# Fitting a nanobody to a SEC-C motif-containing protein

How does a binder cover a surface where aromatic rings lie among charged side chains and exposed backbone? Burying a ring is usually favorable, but burying a polar group costs it its water, and something must take that water's place. This site, on a SEC-C motif-containing protein from Cocleimonas, poses both problems. Every structure and outcome here is a computer prediction, and none has been checked by experiment.

Target sequence: MSKLSKLCPCGTDLNYTVCCGKFHKGKIHAATAEALMRSRYSAYVLDLTQYIFRTWDETTRPTLQSLRDGNTQQFIGLKVLSTSKGGADDVLGTVEFIATYKVGDQLFEHHENSRFKRHKKRWVYVEPI

Starting nanobody: QVQLQESGGGVVGPGGSLRLACAFSGRVSGILLLAWFRQTPGEERDFVAAITAKDGPASYGDFVEGRFTITRDNAKNTVNLQMNFLKPEDTADYYCAAVVRLGDLQIRIYWGQGTQVTVSS

Computed backbone of the complex, before any changes:
Amino acid sequence: MSKLSKLCPCGTDLNYTVCCGKFHKGKIHAATAEALMRSRYSAYVLDLTQYIFRTWDETTRPTLQSLRDGNTQQFIGLKVLSTSKGGADDVLGTVEFIATYKVGDQLFEHHENSRFKRHKKRWVYVEPI
Amino acid sequence: QVQLQESGGGVVGPGGSLRLACAFSGRVSGILLLAWFRQTPGEERDFVAAITAKDGPASYGDFVEGRFTITRDNAKNTVNLQMNFLKPEDTADYYCAAVVRLGDLQIRIYWGQGTQVTVSS
Repeated sequence: MSKLSKLCPCGTDLNYTVCCGKFHKGKIHAATAEALMRSRYSAYVLDLTQYIFRTWDETTRPTLQSLRDGNTQQFIGLKVLSTSKGGADDVLGTVEFIATYKVGDQLFEHHENSRFKRHKKRWVYVEPI
Repeated sequence: QVQLQESGGGVVGPGGSLRLACAFSGRVSGILLLAWFRQTPGEERDFVAAITAKDGPASYGDFVEGRFTITRDNAKNTVNLQMNFLKPEDTADYYCAAVVRLGDLQIRIYWGQGTQVTVSS
């Protein structure tokens, strides 16, 4: 229930400002691969293309303009299914999830297992598995 | 980008049949699914049918009740909707849609311009 929900889009039931919002401001980095993944999901929901770009591994990422041109989906839910590694002391990790989006009046699910790595002390998204 | 063009709409009596076709072209890699929706003025687009990218199952909106069949012809890059036993309430603009994954969570929906189906007595 919200009008612009104060809840974080990523589904943690925390207020956005103390959940993904703190990472989007740019002074605090996600400590785990899951936190990074959730913050990127929320960035897609909120159309924060700069955040998506700067948290993407440089060797796999698209151009910033491509990201700005391509984001039109209406995500309405995220469920994280599992993780492998990706903890605060790890340098590699994976996050498996389902993101739900709407087309017309119909819901569809996107299922993916994504690879993440720590680069210069920050987690970045690399690619799907 | 992906371009979509519908055809096959028209006027038919109750109980009649029509076959809609949607030709798709452009950057077709990354298509997750192809779908048909329908819309009457002032309403949200209602889901009619979808078929996933490759050999996936088809799905249908509840109102279809077995009367419509979606098929994909990969050789011709078309997705078709066979509509049988049409009712006046099936009157609408019918739209083809492609759901395309551009990378990560970049999912984009492309729509055709629509084709009108009118079922009148």

Numbering runs sequentially along each chain, without an antibody scheme. Edits are always to the nanobody, and each candidate is compared with the parent, the best design so far. Initially, the CDR3 loop lies across the target's helices and strands, while framework residues meet the target's stretch from Lys102 to Phe108.

## CDR3 and its neighbors

What happens with Leu32→Tyr/Leu102→Val/Arg108→Lys? Leu32, in CDR1, grazes target Tyr101 and His110. In CDR3, Leu102 brushes target Gly70, while Arg108 rests on that glycine and hydrogen-bonds to the backbone of target Asp69.

The prediction is essentially unchanged. Lys108 keeps the hydrogen bond, Tyr32 remains peripheral and Val102 finds no steady partner, so probably little of importance has changed.

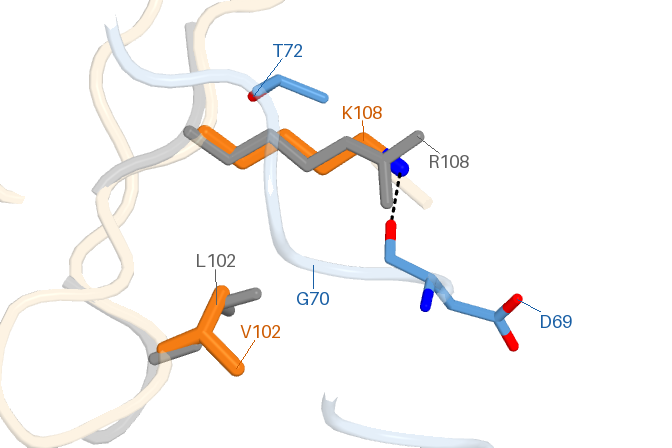
Arg108→Lys and Leu102→Val near target Asp69, Gly70 and Thr72, with old side chains gray, new ones orange and target residues blue. Here and below, any dashes link polar atoms that lie close in one sampled model; the text goes by what most predictions agree on, which may be fewer bonds.

How does CDR3 take Val99→Ile/Gly103→Leu/Leu105→Trp? Val99 lies against target Tyr101, Gly103 skims target Tyr44 and Trp56, and Leu105 sits in an aromatic pocket formed by target Tyr41, Tyr44, Phe75 and Phe97.

The modelled interface deteriorates. Ile99 adds target Phe108, Leu103 reaches target Pro62, and Trp105 extends to target Met37 and Arg40. Yet the nanobody's Phe37, Gln106 and Ile107 each lose a contact, suggesting that the added bulk displaces its surroundings.

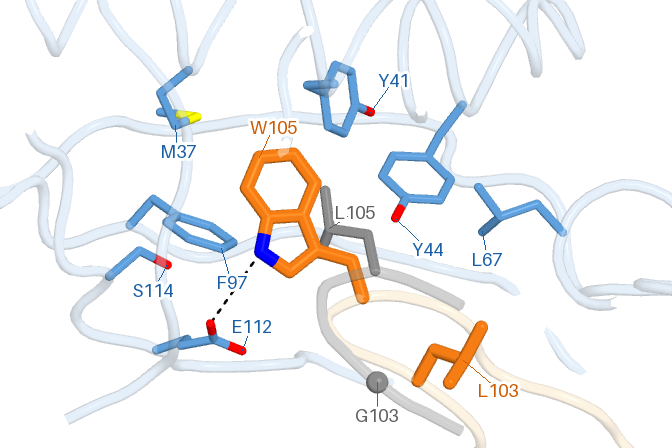
Leu105→Trp and Gly103→Leu, with target residues including Met37, Tyr41, Tyr44 and Phe97.

What about Leu33→Trp/Leu102→His/Ile109→Glu? Leu33, in CDR1, leans on target Phe108, Leu102 hardly meets the target, and Ile109, in CDR3, touches target Gln73 and Val103.

This candidate draws level with the parent. Trp33 still meets Phe108 and His102 has no stable contact. Glu109 trades nonpolar packing for a hydrogen bond to Gln73, perhaps an even exchange.

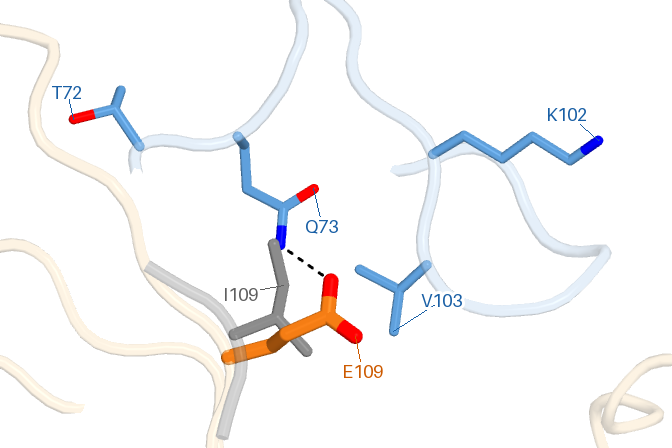
Ile109→Glu beside target Thr72, Gln73, Lys102 and Val103.

Where does Leu33→Val/Gly103→Asn/Gln106→Arg lead? Leu33 touches target Phe108, Gly103 makes only glancing contact, and the nanobody's Gln106 lies on target Tyr44 and Leu67.

Again the prediction hardly moves. Val33 retains its partner, Asn103 meets target Trp56, and Arg106 adds packing on target Thr72 and hydrogen bonds to target Ser66. Such bonds may only repay the cost of shedding water.

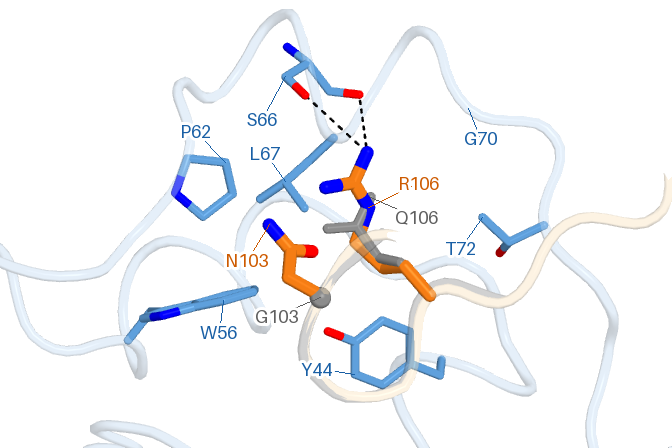
Gln106→Arg and Gly103→Asn, with target residues including Tyr44, Trp56, Ser66 and Leu67.

## The aromatic pocket and its rim

What follows from Ala50→Gly/Asp104→Ser/Leu105→Phe? Ala50, in CDR2, brushes target Phe108, and Leu105 occupies the pocket. Asp104 forms a salt bridge with target Arg40, hydrogen-bonds to target Tyr44 and lies against target Trp56 and Tyr125, but sits near the like charge of target Glu112.

The result is roughly a tie. Gly50 loses touch, Ser104 hydrogen-bonds to Glu112, and Phe105 stays in the pocket, reaching target Met37, Leu78 and Ala99. Relief from repulsion may offset lost salt bridges, including the one between framework Glu44 and target Lys102.

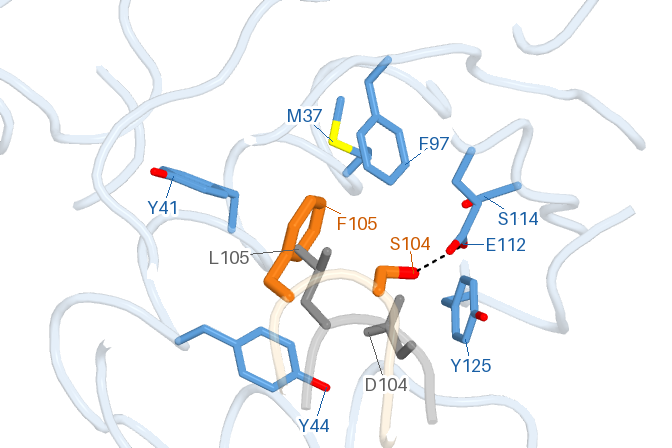
Leu105→Phe and Asp104→Ser, with target residues including Tyr41, Tyr44, Phe97 and Glu112.

How does Leu33→Tyr/Arg101→Asn/Ile107→Arg fare? Leu33 contacts target Phe108. In CDR3, Arg101 rests on target His110 and pairs with target Glu112, while Ile107 touches target Gln73, Phe75, Tyr101 and His110.

It comes out behind in the prediction. Tyr33 keeps its contact, but Asn101 has no steady partner, and Arg107 gives up Phe75 and Tyr101 while making new hydrogen bonds. The lost salt bridge or lost ring contacts could be responsible; these edits cannot be separated here.

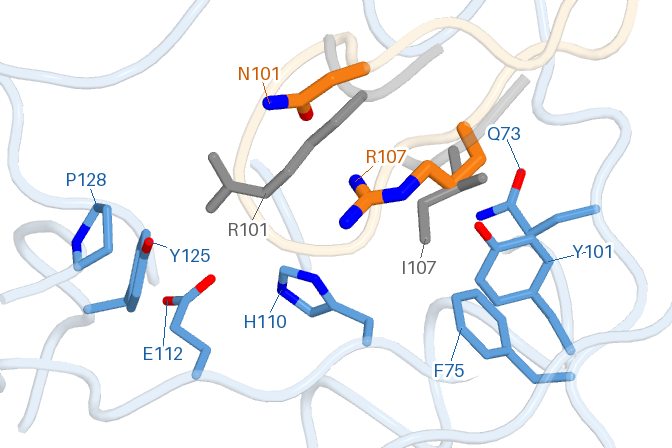
Ile107→Arg and Arg101→Asn, with target residues including Phe75, Tyr101, His110 and Glu112.

And Leu105→Ile/Gln106→Glu/Arg108→Tyr? These replace the pocket leucine, the glutamine on target Tyr44 and Leu67, and the arginine bonded to the backbone of target Asp69.

The modelled interface deteriorates sharply. Ile105 misses target Phe75, Glu106 turns to form a salt bridge with target Arg40, and Tyr108 lies on target Tyr44, Gly70 and Asn71 without the old bond. The nanobody's Asp104 also leaves Tyr44 and target Trp56, so the loop appears to be reseated less favorably.

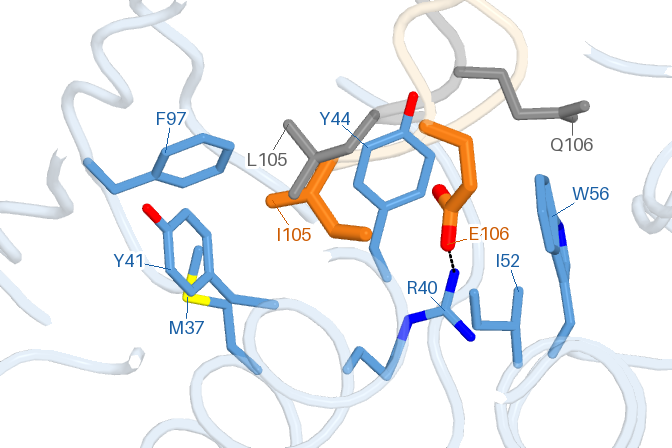
Leu105→Ile and Gln106→Glu, with target residues including Arg40, Tyr44, Trp56 and Phe97.

What does Gly103→Arg/Asp104→Gly/Gln106→Asn do around the pocket leucine? Gly103 scarcely touches the target, Asp104 lies between target Arg40 and Glu112, and Gln106 covers target Tyr44 and Leu67.

This candidate comes out ahead in the prediction and becomes the parent. Arg103 hydrogen-bonds to the backbone of target Thr60 and rests on target Pro62. Asn106 bonds to the Leu67 backbone and touches target Tyr44, Gly70 and Asn71. The nanobody's Leu105 backbone gains a bond to Tyr44, and Arg108 one to target Thr72. Gly104 makes little contact but may let the loop settle, although the credit belongs to the edits together.

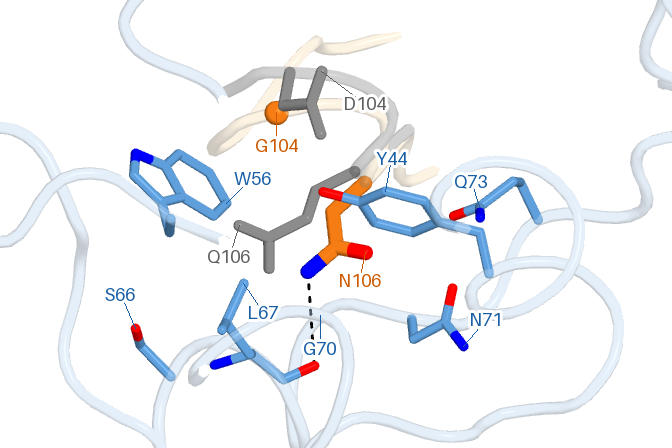
Gln106→Asn and Asp104→Gly, with target residues including Tyr44, Leu67, Gly70 and Asn71.

What of Arg101→Ser/Leu102→Phe/Arg103→Gly? Arg101 pairs with target Glu112, Leu102 is marginal, and Arg103 holds target Thr60 and Pro62.

The candidate finishes about even, and the parent stays. All three new residues make only faint contact, but the nanobody's Gly104 backbone now bonds to target His110 and Glu112. This may compensate, and it suggests that neither arginine is indispensable.

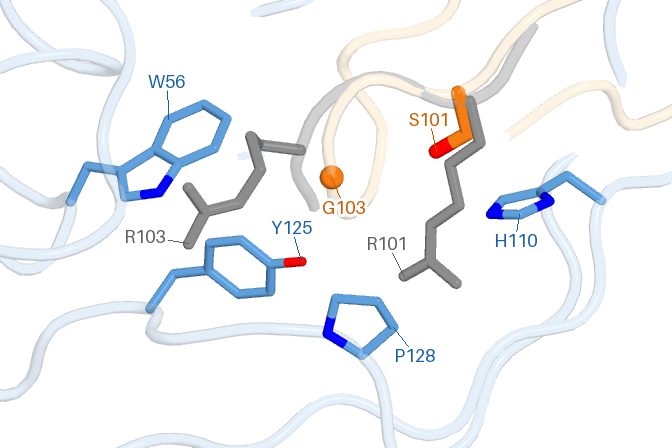
Arg103→Gly and Arg101→Ser, with the old binder laid onto the new pose, near target Trp56, His110, Tyr125 and Pro128.

Does Arg108→His alone matter? The arginine hydrogen-bonds to target Thr72 and the backbone of target Asp69.

On this parent, the prediction holds steady. His108 loses Asp69 but both bonds to Thr72 and lies against it, which may be enough.

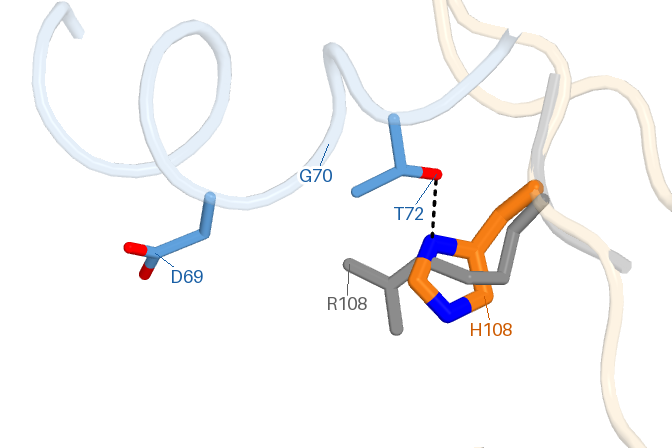
Arg108→His near target Asp69, Gly70 and Thr72.

How about Arg103→Leu/Leu105→His/Arg108→Asn? The arginines bond to the backbone at target Thr60 and Asp69, respectively, and the leucine fills the pocket.

This one falls far behind in the prediction. Leu103 meets target Trp56 and Asn108 keeps target Thr72. His105 leaves target Tyr41 and Phe75 and bonds to target Arg40, while the nanobody's Asn106 loses its bond to target Leu67. A polar ring plausibly suits the pocket poorly, though the other edits may contribute.

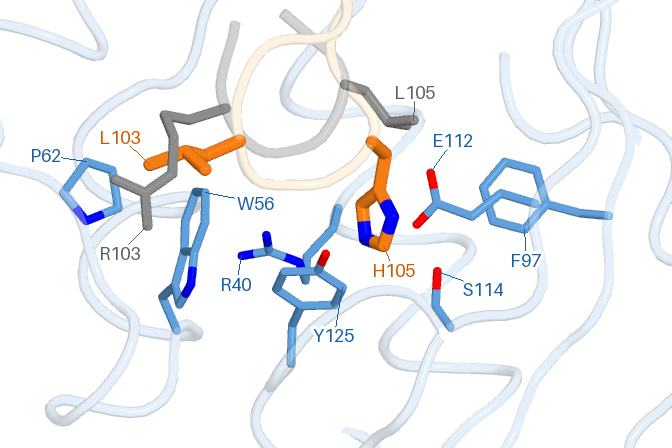
Leu105→His and Arg103→Leu, with target residues including Arg40, Trp56, Pro62 and Phe97.

## The CDR1 contact

What does Leu33→Tyr do by itself? The leucine's partner is target Phe108.

The modelled interface improves, and this becomes the parent. Tyr33 meets the same phenylalanine, while framework Phe47 loses contact with it. Ring-to-ring packing might help, but tryptophan brought no gain amid other edits, and the contacts do not explain the result. The earlier candidate carrying Tyr33 may have been held back by its other edits.

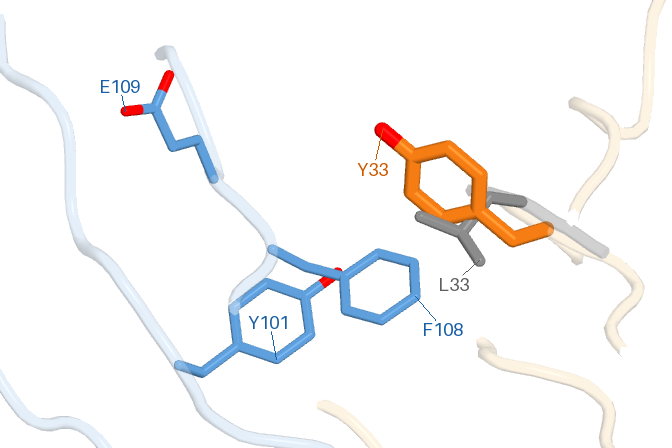
Leu33→Tyr beside target Tyr101, Phe108 and Glu109.

## CDR3 from the pocket to the target's loop

What is the effect of Leu105→Gly? The leucine touches target Tyr41, Tyr44, Phe75 and Phe97.

The candidate lands far behind in the prediction. Gly105 merely grazes target Tyr44 and Trp56, and the nanobody's Arg103 and Asn106 lose contacts too. This single edit suggests that leucine both fills the pocket and positions its neighbors.

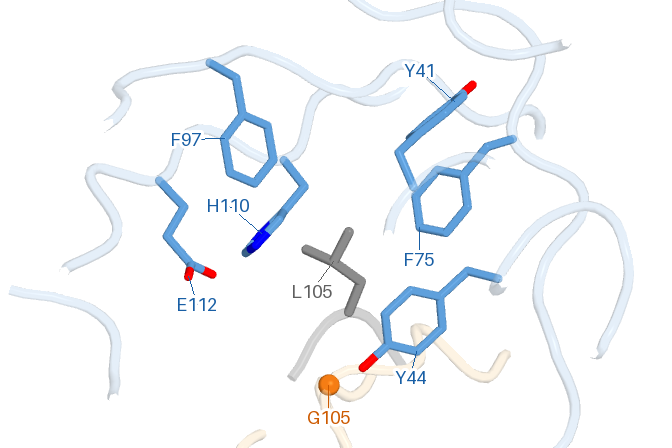
Leu105→Gly, with target residues including Tyr41, Tyr44, Phe75 and Phe97.

How does Arg108→His behave with Tyr33 present? The arginine still bonds to target Asp69 and Thr72.

Here the modelled interface deteriorates. His108 only brushes target Asn71, and the nanobody's Ile107 loses its backbone bond to target Gln73. Histidine seems adequate only while it keeps Thr72; why the distant tyrosine would alter that is unclear.

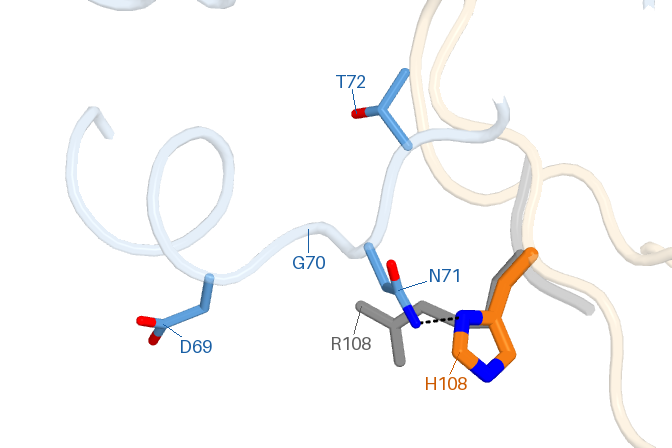
Arg108→His near target Asp69, Gly70, Asn71 and Thr72.

What happens with Asn106→Pro? The asparagine touches target Tyr44, Gly70 and Asn71 and bonds to the backbone of target Leu67.

The prediction puts it far behind. Pro106 retains only Tyr44, and the nanobody's Leu105 and Ile107 both lose backbone hydrogen bonds. Proline cannot donate a hydrogen bond, and its rigid ring probably distorts this stretch.

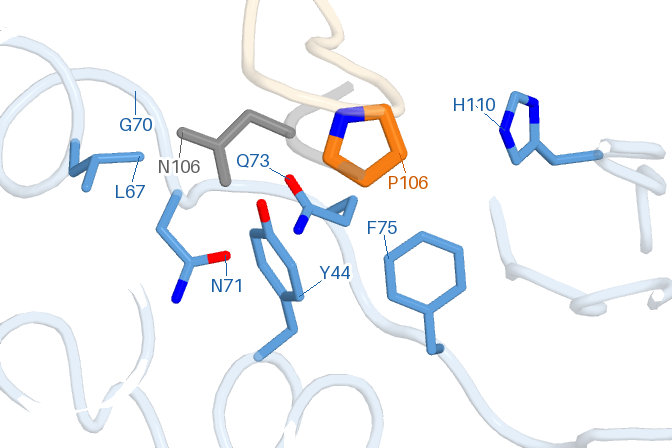
Asn106→Pro, with target residues including Tyr44, Leu67, Gly70 and Gln73.

## The whole interface

The best design carries Leu33→Tyr/Gly103→Arg/Asp104→Gly/Gln106→Asn and comes out ahead of the start, with a confidently predicted interface.

Final nanobody: QVQLQESGGGVVGPGGSLRLACAFSGRVSGILYLAWFRQTPGEERDFVAAITAKDGPASYGDFVEGRFTITRDNAKNTVNLQMNFLKPEDTADYYCAAVVRLRGLNIRIYWGQGTQVTVSS

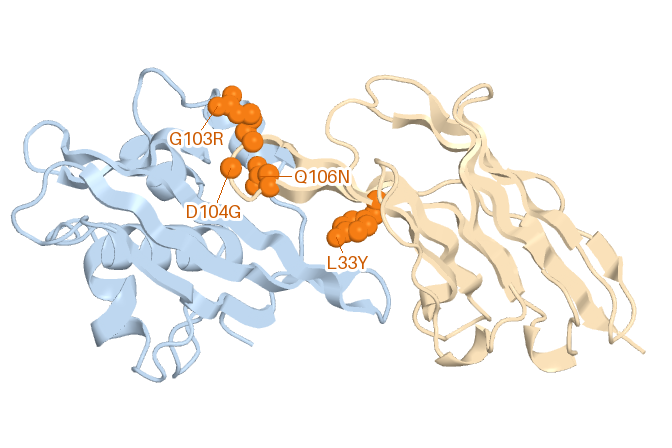
The final complex, with the target pale blue, the nanobody pale orange and side chains that differ from the start as orange spheres.

So what does this target want? Above all, the predictions favor a hydrophobic side chain at nanobody position 105, in the pocket of target Tyr41, Tyr44, Phe75 and Phe97. Leucine serves, and phenylalanine appears tolerated. Glycine is strongly disfavored, and candidates carrying tryptophan, isoleucine or histidine there fall behind, though alongside other edits.

Around that anchor, they favor Arg103, Gly104 and Asn106 as a set, with hydrogen bonds to the target's backbone, and they disfavor proline at 106. Arginine is the dependable choice at 108, beside target Asp69 and Thr72, and tyrosine is favored at 33, against target Phe108. Nonpolar Ile107 and the framework contacts around target Val103 and Asp105 persist in the best design, though their separate contributions are untested. Position 102 appears permissive. Avoid collecting new contacts at the expense of the loop's fit around the pocket.